Fitting a minibinder to the helix and strand edge of an HsdR domain

A phenylalanine sits on one of this target's helices, beside a sheet lined with isoleucine and leucine. Together they make a greasy patch, bordered by a strand whose backbone is free to pair with another. The target is a type I restriction enzyme HsdR N-terminal domain-containing protein from Bacteroidales, and the binder is a 90-residue miniprotein.

Target sequence: MELALPKCHLNVKRESNGLYVLDGCRRKWVKLTPEEYVRQTMMEHVIMSTGINRALVANEQVVEINGMKKRCDSVVYNSHLQPIVIFEFKAPTVPLTQKVMDQIFAYNRELPVPILVASNGLQHICISRREDGISLFPFSELPERVKAEHEK

Starting binder: MKKRKYIVKFEFEADDKFVEELKKKLEELKEDKDFEYSIKKDDDGGRYYIELISDDRDVAEDVGNKVLFAMIQSGVDGTMKQKIEEEEEQ

All structures and binding outcomes here are computed, not measured.

At the start, the binder's second helix lies across the patch. Its L68 touches target F105, I134 and L136, its F69 rests on target T97, Q98 and M101, and its I72 meets target I125 and L136. The binder's fourth strand runs along the target's, with backbone hydrogen bonds from G78 to target L136, M80 to target I134, and Q82 to target D132.

Each step makes several changes to the current lead, the best design so far, beginning with this one. Changes are always to the binder.

True or false: relative to the starting design, D43→E, K81→R and Q82→M would favor binding. Prediction: false, they disfavor it.

On the binder's strand, R81 forms a salt bridge with target D132, where K81 only rested against it and sat near the like charge of target R130. But M82 lacks the backbone hydrogen bond that Q82 made to D132, and binder M80 stops packing on target I134. Loop position 43 has no lasting contact either way. A looser strand may outweigh the new charge pair, and the starting design stays.

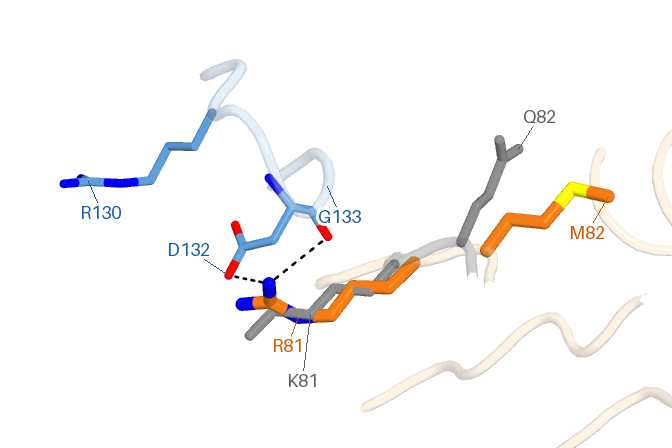
K81→R and Q82→M near target R130, D132 and G133, with old side chains in gray, new ones in orange and target residues in blue. Here and below, any dashes link polar atoms that lie close in one sampled model; only those that persist from model to model count as bonds in the text.

Can the variant with E61→D, G78→N and K81→F out-bind the current lead? Prediction: no, it falls far short.

The model finds no reliable placement for this binder, so there are no new contacts to read. In the lead, helix residue E61 only grazes target R109, G78 pairs with target L136, and K81 lies among charged residues. Asparagine may crowd the strand pairing, and phenylalanine is an unlikely partner for target D132.

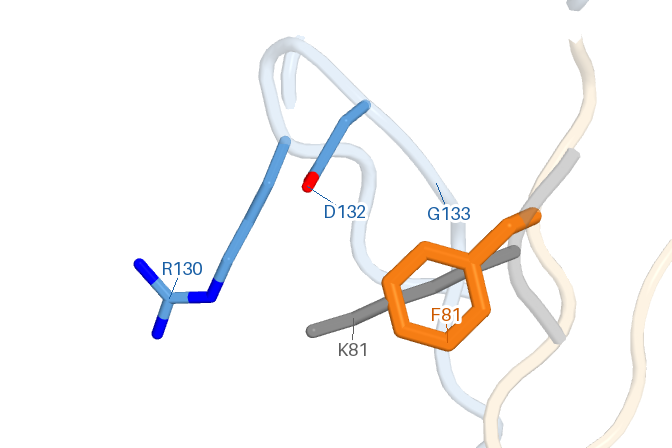
K81→F beside target R130, D132 and G133.

How do L68→F, I72→A and G78→A affect the thermodynamic favorability of binding? Prediction: it goes up.

F68 keeps the leucine's contacts with target F105, I134 and L136 and also reaches I127 and S135. One helical turn along, the smaller A72 still touches target I125 and L136, while A78 preserves the backbone bond to L136. Binder N65 now meets target F105, F69 extends to target L96, and T79 trades packing for a hydrogen bond with target S135, though M71 eases off L136. A big ring paired with a small neighbor plausibly seats the helix better. All three changes carry forward.

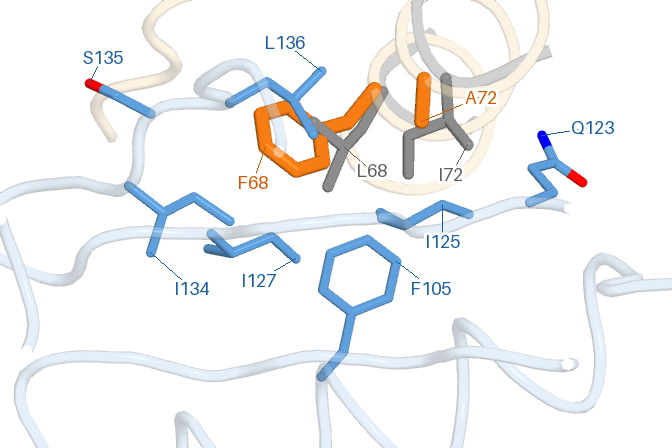
L68→F and I72→A among target F105, I125, I127, I134 and L136.

Does the binder bind better with N65→D, F68→N, F69→L and K81→R? Prediction: no, much worse.

No trustworthy complex emerges. Both phenylalanines leave the helix at once, and position 68 offers a small polar amide to a hydrophobic hollow. Position 65 also brings a negative charge next to target F105. These seem likelier causes than the arginine out on the strand.

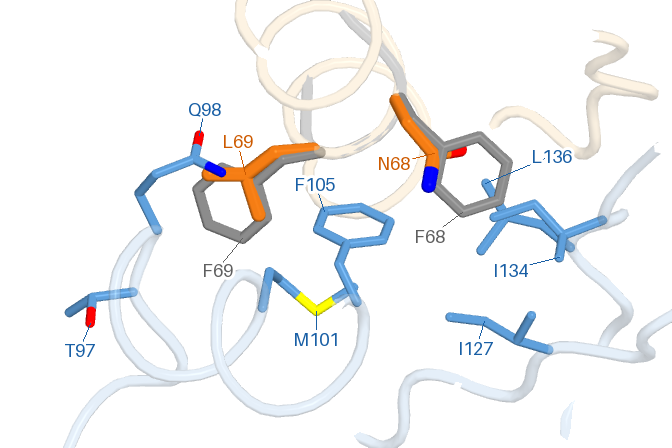
F68→N and F69→L, laid onto the lead's pose, with target Q98, M101, F105, I134 and L136.

True or false: N65→H, F68→V, Q73→R and Q82→M would boost affinity. Prediction: false, affinity drops sharply.

V68 holds target F105 and L136 but no longer reaches I127, I134 or S135. H65 touches F105 as the asparagine did, and R73 loses the glutamine's faint contact with target L96 and Q123. The strand also appears to slip: M82 takes over the backbone bond to target I134 from M80, and the hydrogen bonds from A78 and T79 vanish. An underfilled hollow and a shifted strand could each be costly.

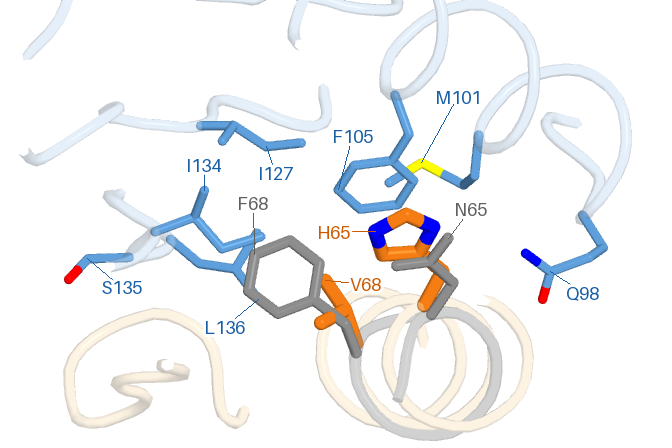
F68→V and N65→H with target M101, F105, I127, I134 and L136.

Is the variant with N65→W, V76→I and K81→R better, worse or the same as the current lead? Prediction: much worse.

Much of it looks attractive. W65 keeps target F105, adds M101 and hydrogen bonds to D102. Binder Q73 bonds to the backbone of target L96, and R81 forms a salt bridge with target D132, albeit near R130. In the loop, I76 skims target L136 just as valine did. The visible loss is that binder F68 comes away from F105, so the bulky tryptophan may be displacing a more useful ring.

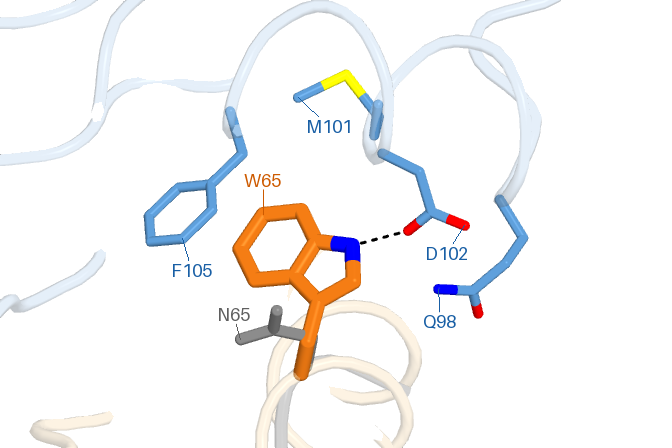
N65→W beside target Q98, M101, D102 and F105.

True or false: relative to the current lead, N65→V, F69→H and A78→Y would favor binding. Prediction: false, they strongly disfavor it.

The binder cannot be placed with confidence. Histidine is a smaller, more polar ring than the F69 that covers target L96, T97, Q98 and M101. Tyrosine puts considerable bulk where the binder's strand pairs with target L136, and valine, facing target F105, is a weak helix former. Any of these could contribute.

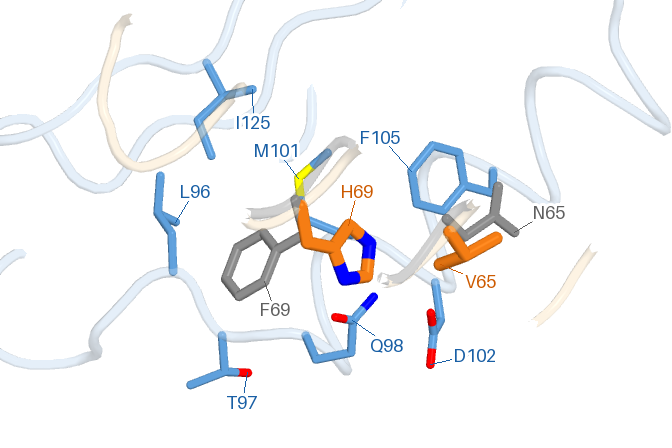
F69→H and N65→V, laid onto the lead's pose, near target L96, Q98, M101 and F105.

Can the variant with E31→K, M71→F and K81→R out-bind the current lead? Prediction: yes, it can.

R81 keeps the lysine's packing on target D132 and adds a salt bridge, a natural pairing of guanidinium and carboxylate. K31, on the first helix, stays clear of the target as E31 did. F71, like the methionine, only brushes target L136, and binder F68 gives up target S135. The salt bridge is the visible gain, but R81 has also appeared in losing variants, so it may help only when the rest of the interface holds. All three changes join the lead.

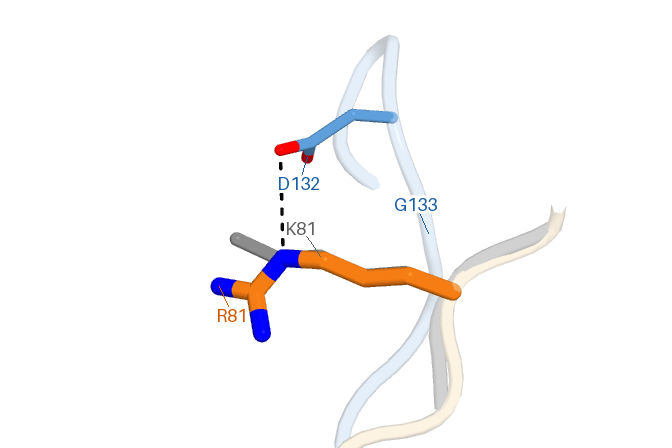
K81→R next to target D132 and G133.

What happens to the favorability of binding with F71→Y, A72→M and M80→E? Prediction: it goes down steeply.

There is no dependable structure to inspect. Glutamate puts a charge where M80 lay against the hydrophobic target I134. Methionine at 72 restores bulk against target I125 and L136, where F68 may now leave little room. The added hydroxyl at the peripheral position 71 looks the mildest change.

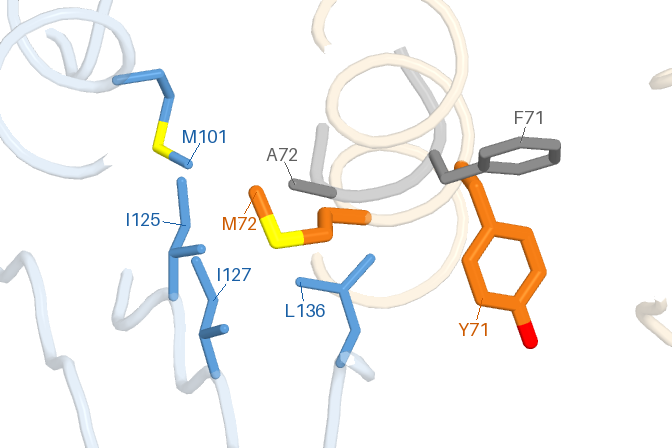
A72→M and F71→Y, laid onto the lead's pose, with target M101, I125, I127 and L136.

Does the binder bind better with E61→D, F68→I and F69→W? Prediction: no, far worse.

The shorter D61 loses a salt bridge that E61 makes with target R109 in this lead. I68 retains target I134 and L136 but lets go of F105 and I127. W69 keeps target Q98 and M101 and gains I127 and a hydrogen bond to D102, while leaving L96 and T97. The whole binder shifts: N65 leaves F105, A72 and D77 leave L136, and M80 now pairs with L136. Moving the bulk from 68 to 69 seems to unseat the helix.

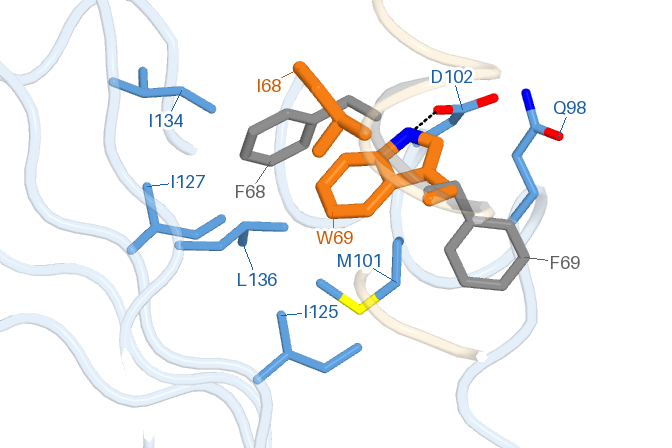
F69→W and F68→I among target Q98, M101, D102, I127, I134 and L136.

True or false: E61→D, F68→L, F69→M and T79→G would boost affinity. Prediction: false, affinity falls a long way.

This time D61 keeps the salt bridge to target R109. L68 no longer reaches target I127, and M69 misses target L96, so these hydrophobic substitutes cover less than the rings did. G79 loses the hydrogen bond to target S135 and probably makes the strand floppier. Binder D77 and R81 also stop packing on target L136 and D132, respectively. The small losses appear to add up.

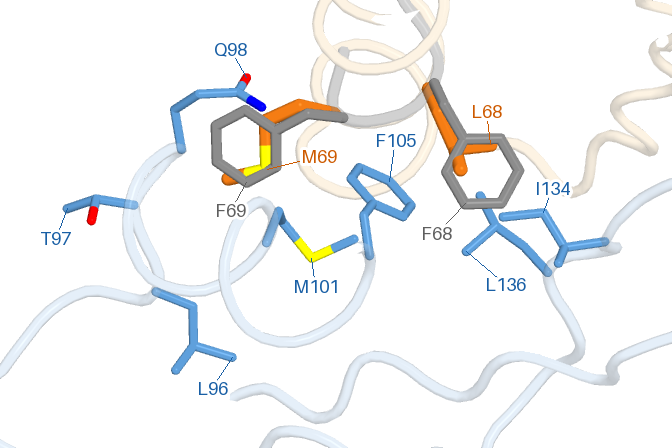
F68→L and F69→M with target L96, Q98, M101, F105, I134 and L136.

Is the variant with N65→L, F68→I and F71→M better, worse or the same as the current lead? Prediction: far worse.

I68 is left with only target L136, having lost F105, I127 and I134. L65 still touches F105, and M71 remains marginal. Binder K66 gains target Q98 and Q82 bonds to the backbone of target D132, but D77 leaves L136 and binder D62 comes close to the like charge of target D102. The simplest reading is that a short, branched side chain cannot span the hollow.

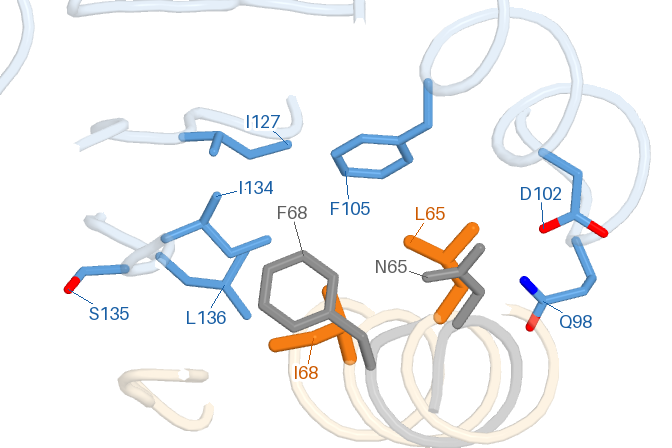
F68→I and N65→L near target D102, F105, I127, I134 and L136.

True or false: relative to the current lead, D15→S, F18→Y, D77→L and Q82→M would favor binding. Prediction: true.

In the loop before the binder's strand, L77 keeps the aspartate's contacts with target L136 and F137 and adds P138. Replacing a charge with a hydrocarbon suits these nonpolar neighbors and is the likeliest source of the gain. Positions 15 and 18, in a loop and the first helix, make no lasting target contact before or after, though they could affect the fold. M82 only grazes target D132, as Q82 did. All four changes carry forward.

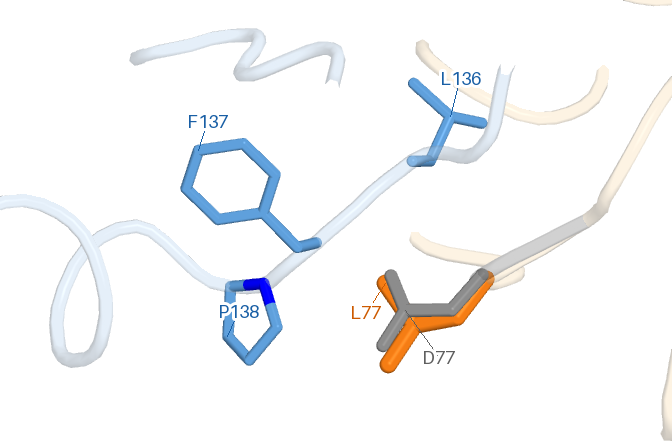
D77→L against target L136, F137 and P138.

Can the variant with K66→S, F69→I, M80→N and M82→K out-bind the current lead? Prediction: no, it falls well short.

I69 keeps target Q98 and M101 and picks up F105, but abandons L96 and T97. N80 loses both the methionine's packing and its backbone bond with target I134. Positions 66 and 82 stay at the fringe, near target Q98 and D132. Binder Q73 gains a bond to the L96 backbone, but N65, T79 and R81 lose their holds on target F105, S135 and D132, respectively. Helix and strand both seem to loosen.

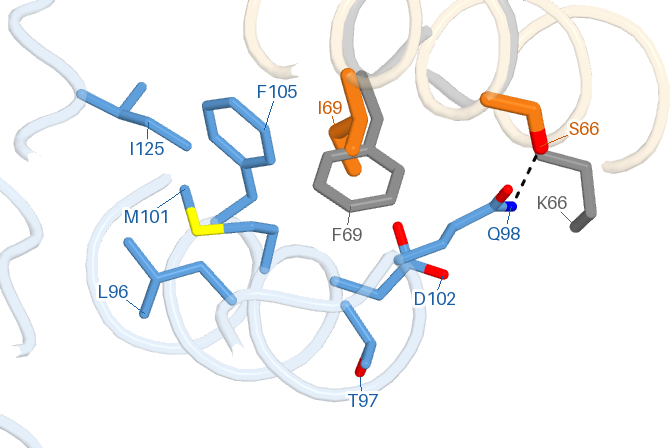
F69→I and K66→S with target L96, T97, Q98, M101 and F105.

How is the favorability of binding affected by F68→Q, F69→Y, L77→M and R81→D? Prediction: it goes down a great deal.

The model gives no convincing arrangement. Glutamine would bring a polar group into the hollow that F68 fills, and aspartate at 81 would face the like charge of target D132. Tyrosine at 69 and methionine at 77 are gentler substitutions whose own effects cannot be separated out.

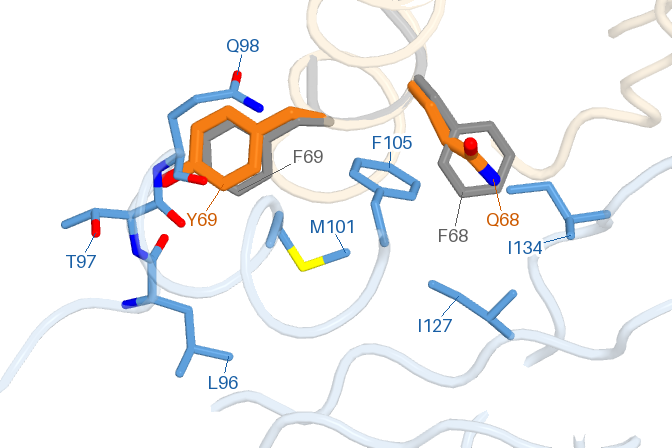
F68→Q and F69→Y, laid onto the lead's pose, with target Q98, M101, F105, I127 and I134.

The best design overall is the lead from step 13. It carries D15→S, F18→Y, E31→K, L68→F, M71→F, I72→A, D77→L, G78→A, K81→R and Q82→M. It is predicted to bind far better than the start, with a confidently modelled interface.

Final binder: MKKRKYIVKFEFEASDKYVEELKKKLEELKKDKDFEYSIKKDDDGGRYYIELISDDRDVAEDVGNKVFFAFAQSGVLATMRMKIEEEEEQ

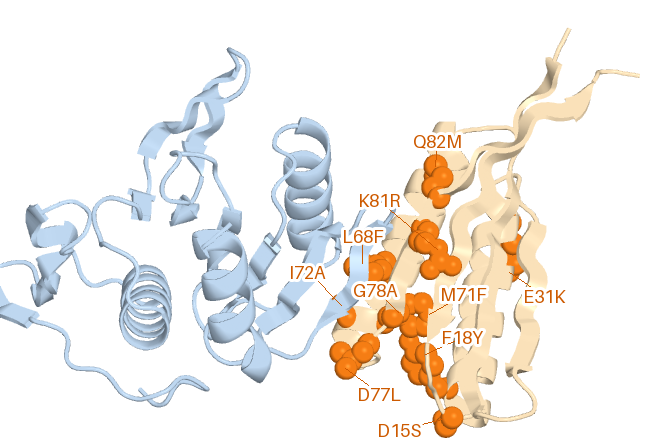
The final complex, with the target in pale blue, the binder in pale orange and side chains that differ from the start as orange spheres.

So what does this target want? Since the changes came in groups, the answer rests on patterns across steps. The predictions favor neighboring phenylalanines on the binder's helix: F68 spanning target F105, I127, I134 and L136, and F69 covering target L96, T97, Q98 and M101. Beside them, they favor a small A72 against target I125 and L136 and a modest N65 against F105.

Along the target's strand edge, the predictions favor a hydrophobic L77 by F137 and P138, a small A78 pairing with L136, and T79 hydrogen bonding to S135. They also favor M80 both pairing with and packing on target I134, and a positive side chain at 81 facing target D132, with arginine in the best design.

The things to avoid, by these predictions, are smaller or polar residues at 68, replacing F69, bulk at 65 or 78, a polar or charged residue at 80, and anything that pulls the paired strands out of step. New contacts at the rim do not appear to make up for losses in the hydrophobic center.